Scientist: A loop tyrosine, with a phenylalanine right beside it, marks this site on the DUF7683 domain-containing protein from Emticicia. The binder is a nanobody.

The target sequence is: MEEVQRIIAYYNKESEDLVGEYPINLSLDILNTIFVPSPEDDIHLYFVYEIKENQATVLKKYTNIEFDFSNYSYFLECYNVSS

The starting nanobody is: EVQLVESGGGLVQPGGSLRLSCAASGRTFRIGLMAWFRQAPGQEREFVAGINWNDGSTLYADSVRGRFTNSRDNSKNTLYLQMNSLRAEDTAVYYCAASFVKVFFLVSDEKYYEYWGQGTLVTVSS

Here is the predicted structure of the unmutated complex.
Amino acid sequence: MEEVQRIIAYYNKESEDLVGEYPINLSLDILNTIFVPSPEDDIHLYFVYEIKENQATVLKKYTNIEFDFSNYSYFLECYNVSS
Amino acid sequence: EVQLVESGGGLVQPGGSLRLSCAASGRTFRIGLMAWFRQAPGQEREFVAGINWNDGSTLYADSVRGRFTNSRDNSKNTLYLQMNSLRAEDTAVYYCAASFVKVFFLVSDEKYYEYWGQGTLVTVSS
Repeated sequence: MEEVQRIIAYYNKESEDLVGEYPINLSLDILNTIFVPSPEDDIHLYFVYEIKENQATVLKKYTNIEFDFSNYSYFLECYNVSS
Repeated sequence: EVQLVESGGGLVQPGGSLRLSCAASGRTFRIGLMAWFRQAPGQEREFVAGINWNDGSTLYADSVRGRFTNSRDNSKNTLYLQMNSLRAEDTAVYYCAASFVKVFFLVSDEKYYEYWGQGTLVTVSS
């Protein structure tokens, strides 16, 4: 079983540059209540998923993130753990 | 979105060399993985070589290891495949693919690639 790390990455809406990252430690069970796999067999959520206001409403229950959708775009991203 | 354009295909003798290029445009700074796949007539598309766009790590299919080299230029917008010691079995349409996925152990799995070029034909024949 490969180990992964998940983060919430946010990007400047105009420049599209990466601004920052929030490490998250949420179980896959919780994440699957927030994100719908697309394609449907992406049950491990390895694809990149955009976070919009409806996902943010739920994510606020588990994180201290203050979402600012006026300035940033937010994405759930998955990385392999190298060690 | 990302657009990919391959070039460099052609006809070459066995034992010869070719260099393929894949020019990426659009939201290229969000790319996590890039790869080359190939498809010979009547065969399923297969992984050839892939690269972690962030750190430059590469993976090669066993059939091409030691003969093919992935690299990218200083701009990080173009992926190259240097193909040496070409064999008849290397004849295929070669496709460049890109993904925003950042999980490198998926680099060889074509289902995780969202963006594909139109392909460039490589023919290895005497």

Colleague: Every structure and outcome here comes from computational prediction, and nothing is measured. Numbering runs sequentially along each chain, not by an antibody scheme. Each step makes a substitution in the parent sequence, the best design so far.

Scientist: Is the L106Q variant, in CDR3, a weaker or stronger partner for the target?

Colleague: Far weaker, the prediction says. L106 rests against the target's loop tyrosine, Y46, and with glutamine the nanobody has no reliable placement. A polar amide is probably a poor replacement for leucine against that ring.

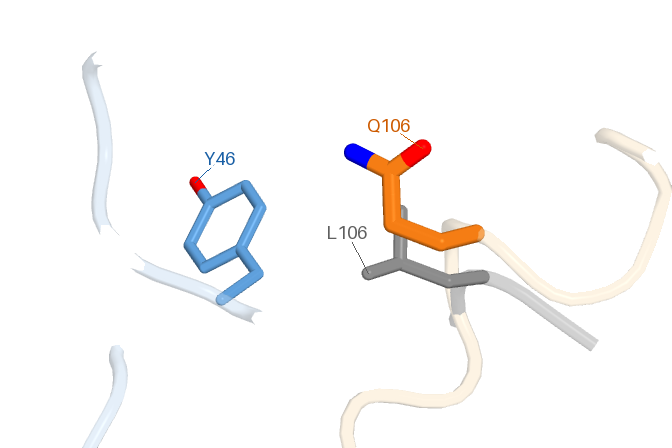
L106Q beside target Y46, with the old side chain gray, the new one orange and the target blue. In every panel, a dashed line is a polar contact in that particular model; the text goes by what most predictions agree on, which may be fewer bonds.

Scientist: How's binding affected by Y112N, also in CDR3?

Colleague: Negatively, as modelled. Y112 lies against target Y46 and F47, whereas asparagine reaches only F47. The binder's E114 also loses F47, and its V103 shifts from target Y79 to Y46. Asparagine seems too small to span the aromatic pair.

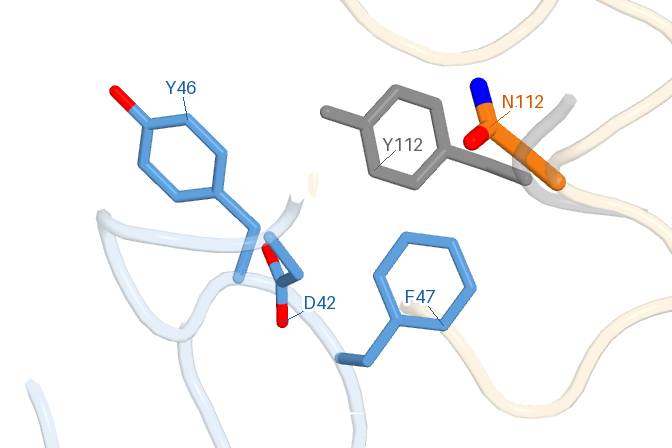
Y112N with target D42, Y46 and F47.

Scientist: Does F105Y make this binder stickier?

Colleague: No, it's predicted to be less sticky. In CDR3, F105 sits among target E2, V4, Y46 and N80. Tyrosine adds hydrogen bonds to Y46 and the E2 backbone but gives up N80. Those bonds may not repay the cost of stripping water from the hydroxyl.

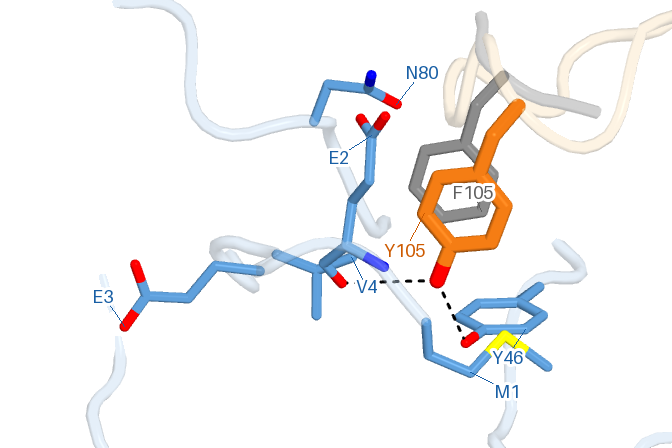
F105Y among target E2, V4, Y46 and N80.

Scientist: What's the effect of F105L on binding?

Colleague: Negative, by prediction. Leucine only grazes target N80 and loses E2, V4 and Y46. Being hydrophobic is apparently not enough without the ring's reach and flat face.

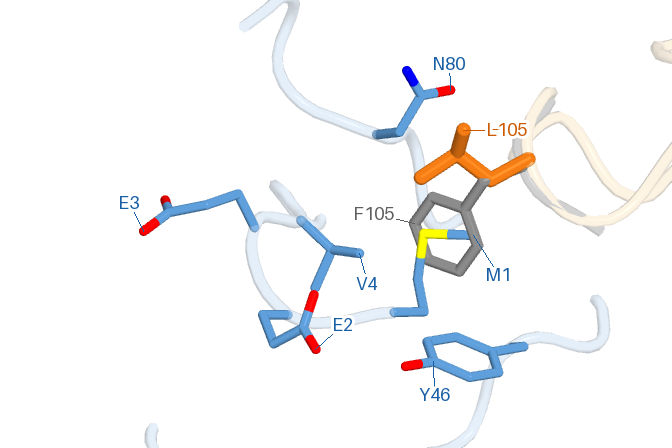
F105L with target E2, V4, Y46 and N80.

Scientist: Is the V101R variant a weaker or stronger partner?

Colleague: Much weaker, it appears from the modelling. This CDR3 valine leans on target F47, and arginine leaves no dependable binding geometry. A long, charged side chain probably fits badly where a compact, nonpolar one meets the ring.

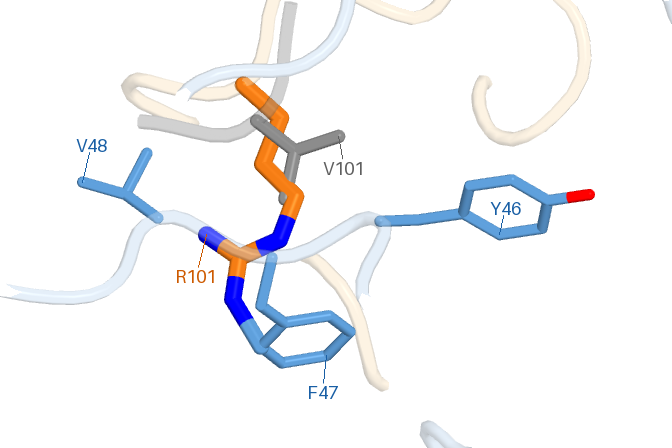
V101R near target Y46, F47 and V48.

Scientist: How's binding affected by L106D?

Colleague: Very negatively, in the prediction. Leucine's contact with target Y46 gives way to a complex too uncertain to interpret. Since neutral glutamine also fares badly, lost hydrophobic packing is a likelier explanation than charge alone.

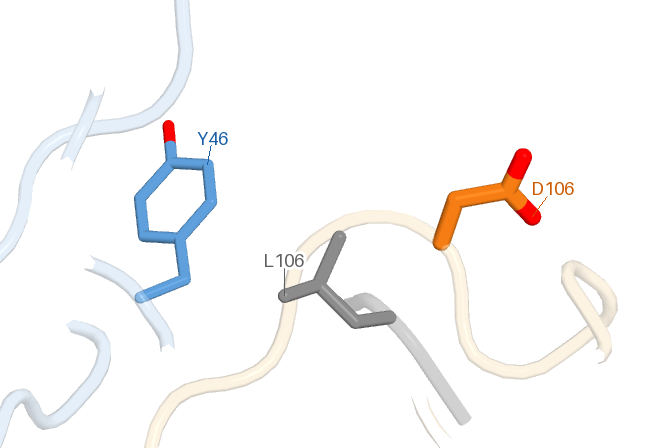
L106D laid onto the earlier design's pose, beside target Y46.

Scientist: Does E114D, in CDR3, make the binder stickier?

Colleague: No, less sticky, as computed. Glutamate lies against target F47, while aspartate hardly reaches it. The charge is unchanged, which suggests that the extra methylene supplies useful packing.

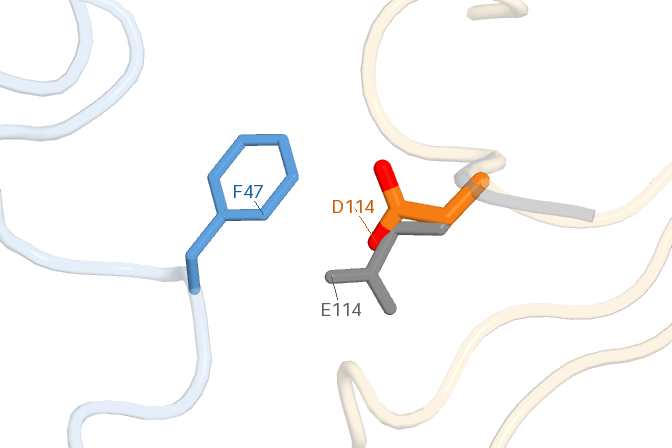
E114D next to target F47.

Scientist: What does V103G do to binding?

Colleague: Neutral is the prediction. This CDR3 valine contacts C78 and Y79 on a target strand. Glycine instead makes a backbone-to-backbone hydrogen bond with C78, and the binder's K102 gains contact with target E77. These may offset the missing side chain. The parent sequence keeps valine.

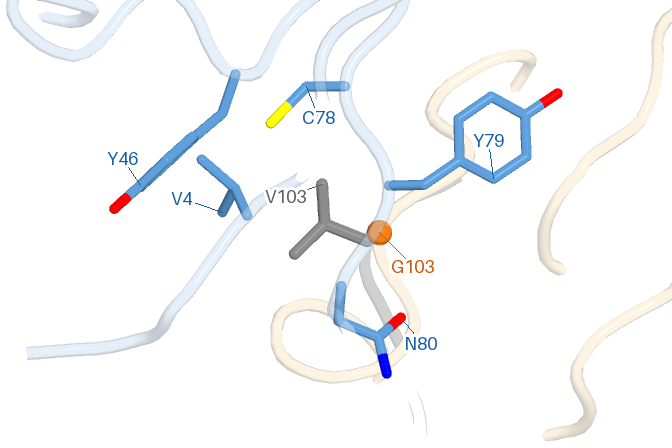
V103G with target V4, Y46, C78, Y79 and N80.

Scientist: Next door, does K102E give a weaker or stronger partner?

Colleague: A far weaker one is expected. Lysine lies along target Y79, and with glutamate no convincing complex emerges. Target E77 is nearby, so repulsion between like charges is a plausible cause.

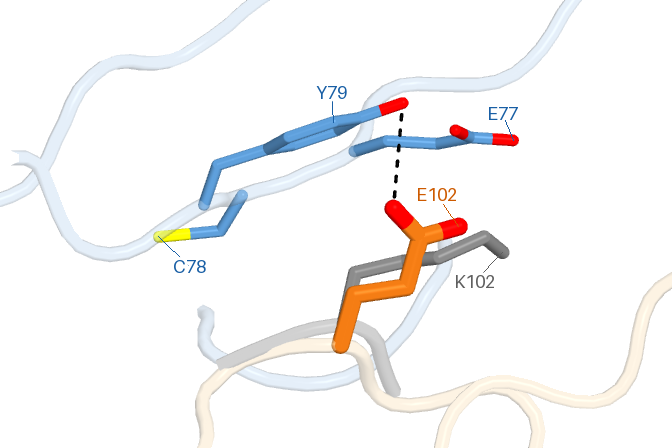
K102E beside target E77, C78 and Y79.

Scientist: How's binding affected by F105V?

Colleague: Negatively, in the model. Valine keeps target E2 and N80 and adds a backbone hydrogen bond to N80, but loses V4 and Y46. Taken with tyrosine and leucine, this suggests a preference for a plain aromatic ring.

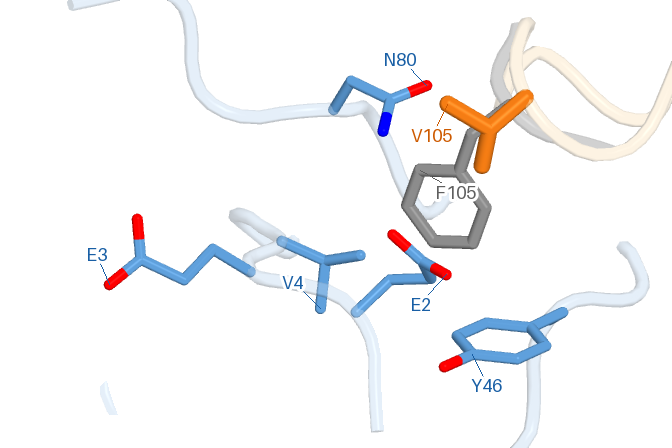
F105V among target E2, V4, Y46 and N80.

Scientist: Does Y112L make the nanobody stickier?

Colleague: No, it's modelled as less sticky. Like asparagine, leucine holds target F47 but loses Y46. Again the binder's E114 leaves F47, and its V103 trades target Y79 for Y46. Polar and nonpolar replacements behave alike, so tyrosine's size and shape probably matter.

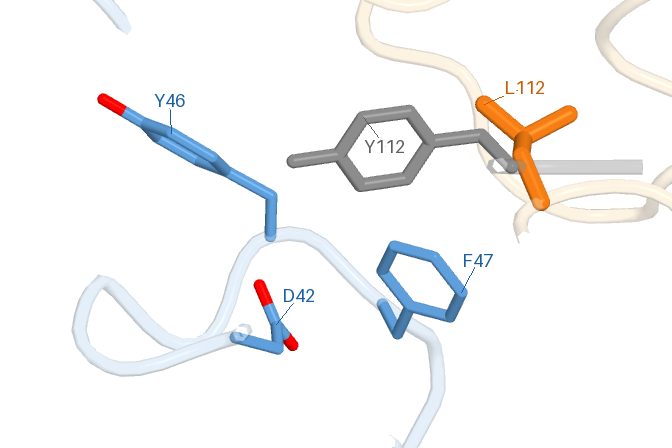
Y112L with target D42, Y46 and F47.

Scientist: What's the effect of F100Y?

Colleague: Neutral, for predicted binding. Either ring at this CDR3 position meets target V48, although the binder's V103 loses target Y79 in the variant. The hydroxyl finds no evident partner, and the starting design remains the parent sequence.

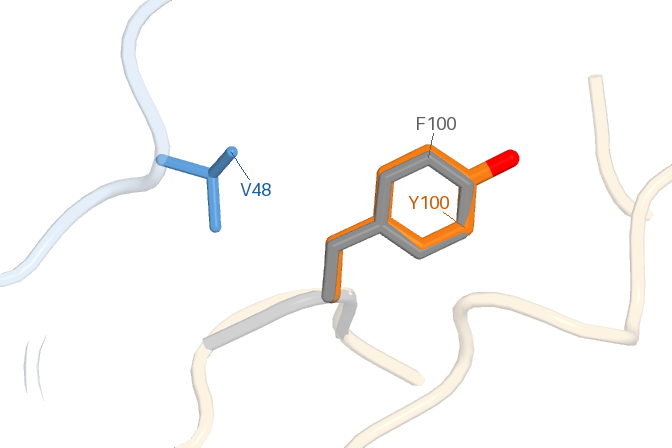
F100Y beside target V48.

Scientist: Is the Y113L variant a weaker or stronger partner?

Colleague: Stronger, according to the prediction, so it becomes the parent sequence. Neither tyrosine nor leucine at this CDR3 position touches the target consistently, so the contacts don't explain the gain. An effect on loop shape is possible.

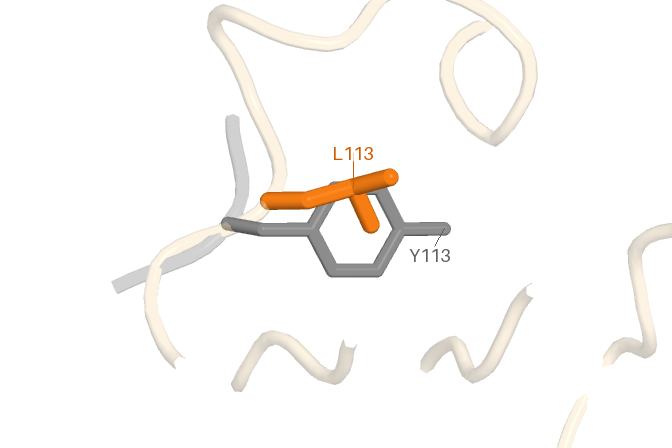
Y113L, with no target residue close enough to be drawn.

Scientist: How's binding affected by R30L, in CDR1?

Colleague: Positively, as computed, and it joins Y113L in the parent sequence. Leucine sits against the same target strand residues as arginine, Y11 and F75. Compared with the Y113L design, binder F100 picks up target V48 and binder V103 picks up target V4. Meanwhile, the binder's R27 loses its salt bridge to E16 on the target, and its F105 leaves Y46. Leucine may suit the aromatic patch by covering it without bringing a charge, though the other shifts could contribute.

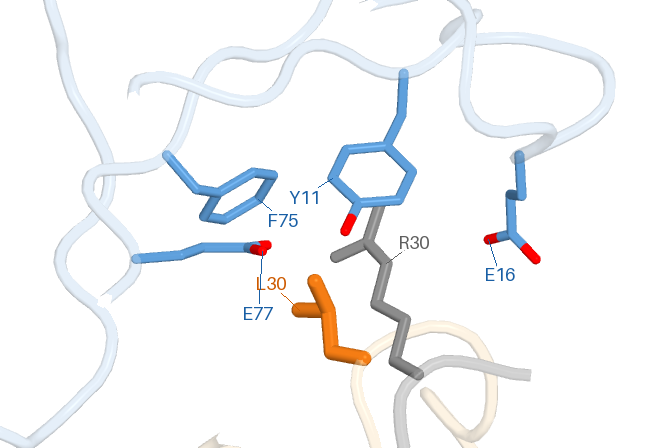
R30L with target Y11, E16, F75 and E77.

Scientist: Does Y112N make this new parent sequence stickier?

Colleague: No, the prediction is again less sticky. Where tyrosine spans target Y46 and F47, asparagine only brushes F47, and binder V103 loses target V4. The preference for the large ring seems to persist in this background.

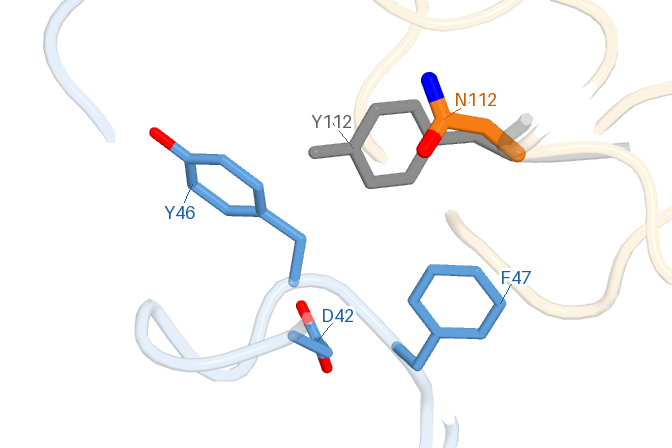
Y112N in the updated parent sequence, near target D42, Y46 and F47.

Scientist: What's the effect of K111R on binding?

Colleague: Neutral, as modelled, so lysine stays. K111, in CDR3, forms a salt bridge with target D41. Arginine drops that and merely skims target F47, while binder V103 gains target Y46. Either the bridge contributes little or the new packing compensates.

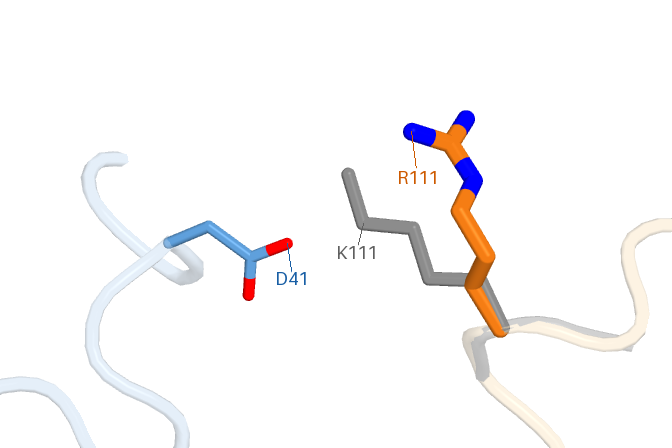
K111R beside target D41.

Scientist: Which design comes out best overall?

Colleague: R30L+Y113L, which is predicted to bind far better than the start, with a confidently modelled interface.

Its sequence is: EVQLVESGGGLVQPGGSLRLSCAASGRTFLIGLMAWFRQAPGQEREFVAGINWNDGSTLYADSVRGRFTNSRDNSKNTLYLQMNSLRAEDTAVYYCAASFVKVFFLVSDEKYLEYWGQGTLVTVSS

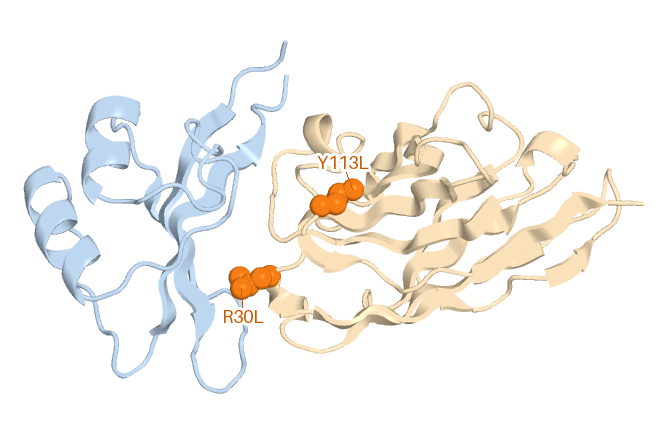
The whole final complex, with the target pale blue, the binder pale orange and the R30L+Y113L side chains as orange spheres.

Scientist: So what does this target want from a binder?

Colleague: The predictions favor nonpolar packing around its aromatic residues, mostly from CDR3. The target's Y46 and F47 loop takes the binder's hydrophobic V101 and L106, the large ring of Y112 and the full length of E114. Binder position 105 does best with phenylalanine, against target E2, V4 and N80. Lysine suits position 102, where it meets target Y79 and, in the final design, forms a salt bridge with E77. Leucine is favored at 30, over target Y11 and F75, and at 113 for reasons that remain unclear. The binder's F29 packing and F104 backbone hydrogen bond also belong to the interface, but no step tests them.

Scientist: And what should a designer avoid?

Colleague: The largest predicted losses come from polar or charged residues at binder position 106, arginine at 101 and charge reversal at 102. Smaller side chains at 105, 112 or 114 are also disfavored, as is a hydroxyl on the ring at 105, despite its added hydrogen bonds. There is more latitude at 100, 103 and 111, where the substitutions tried leave predicted binding about the same.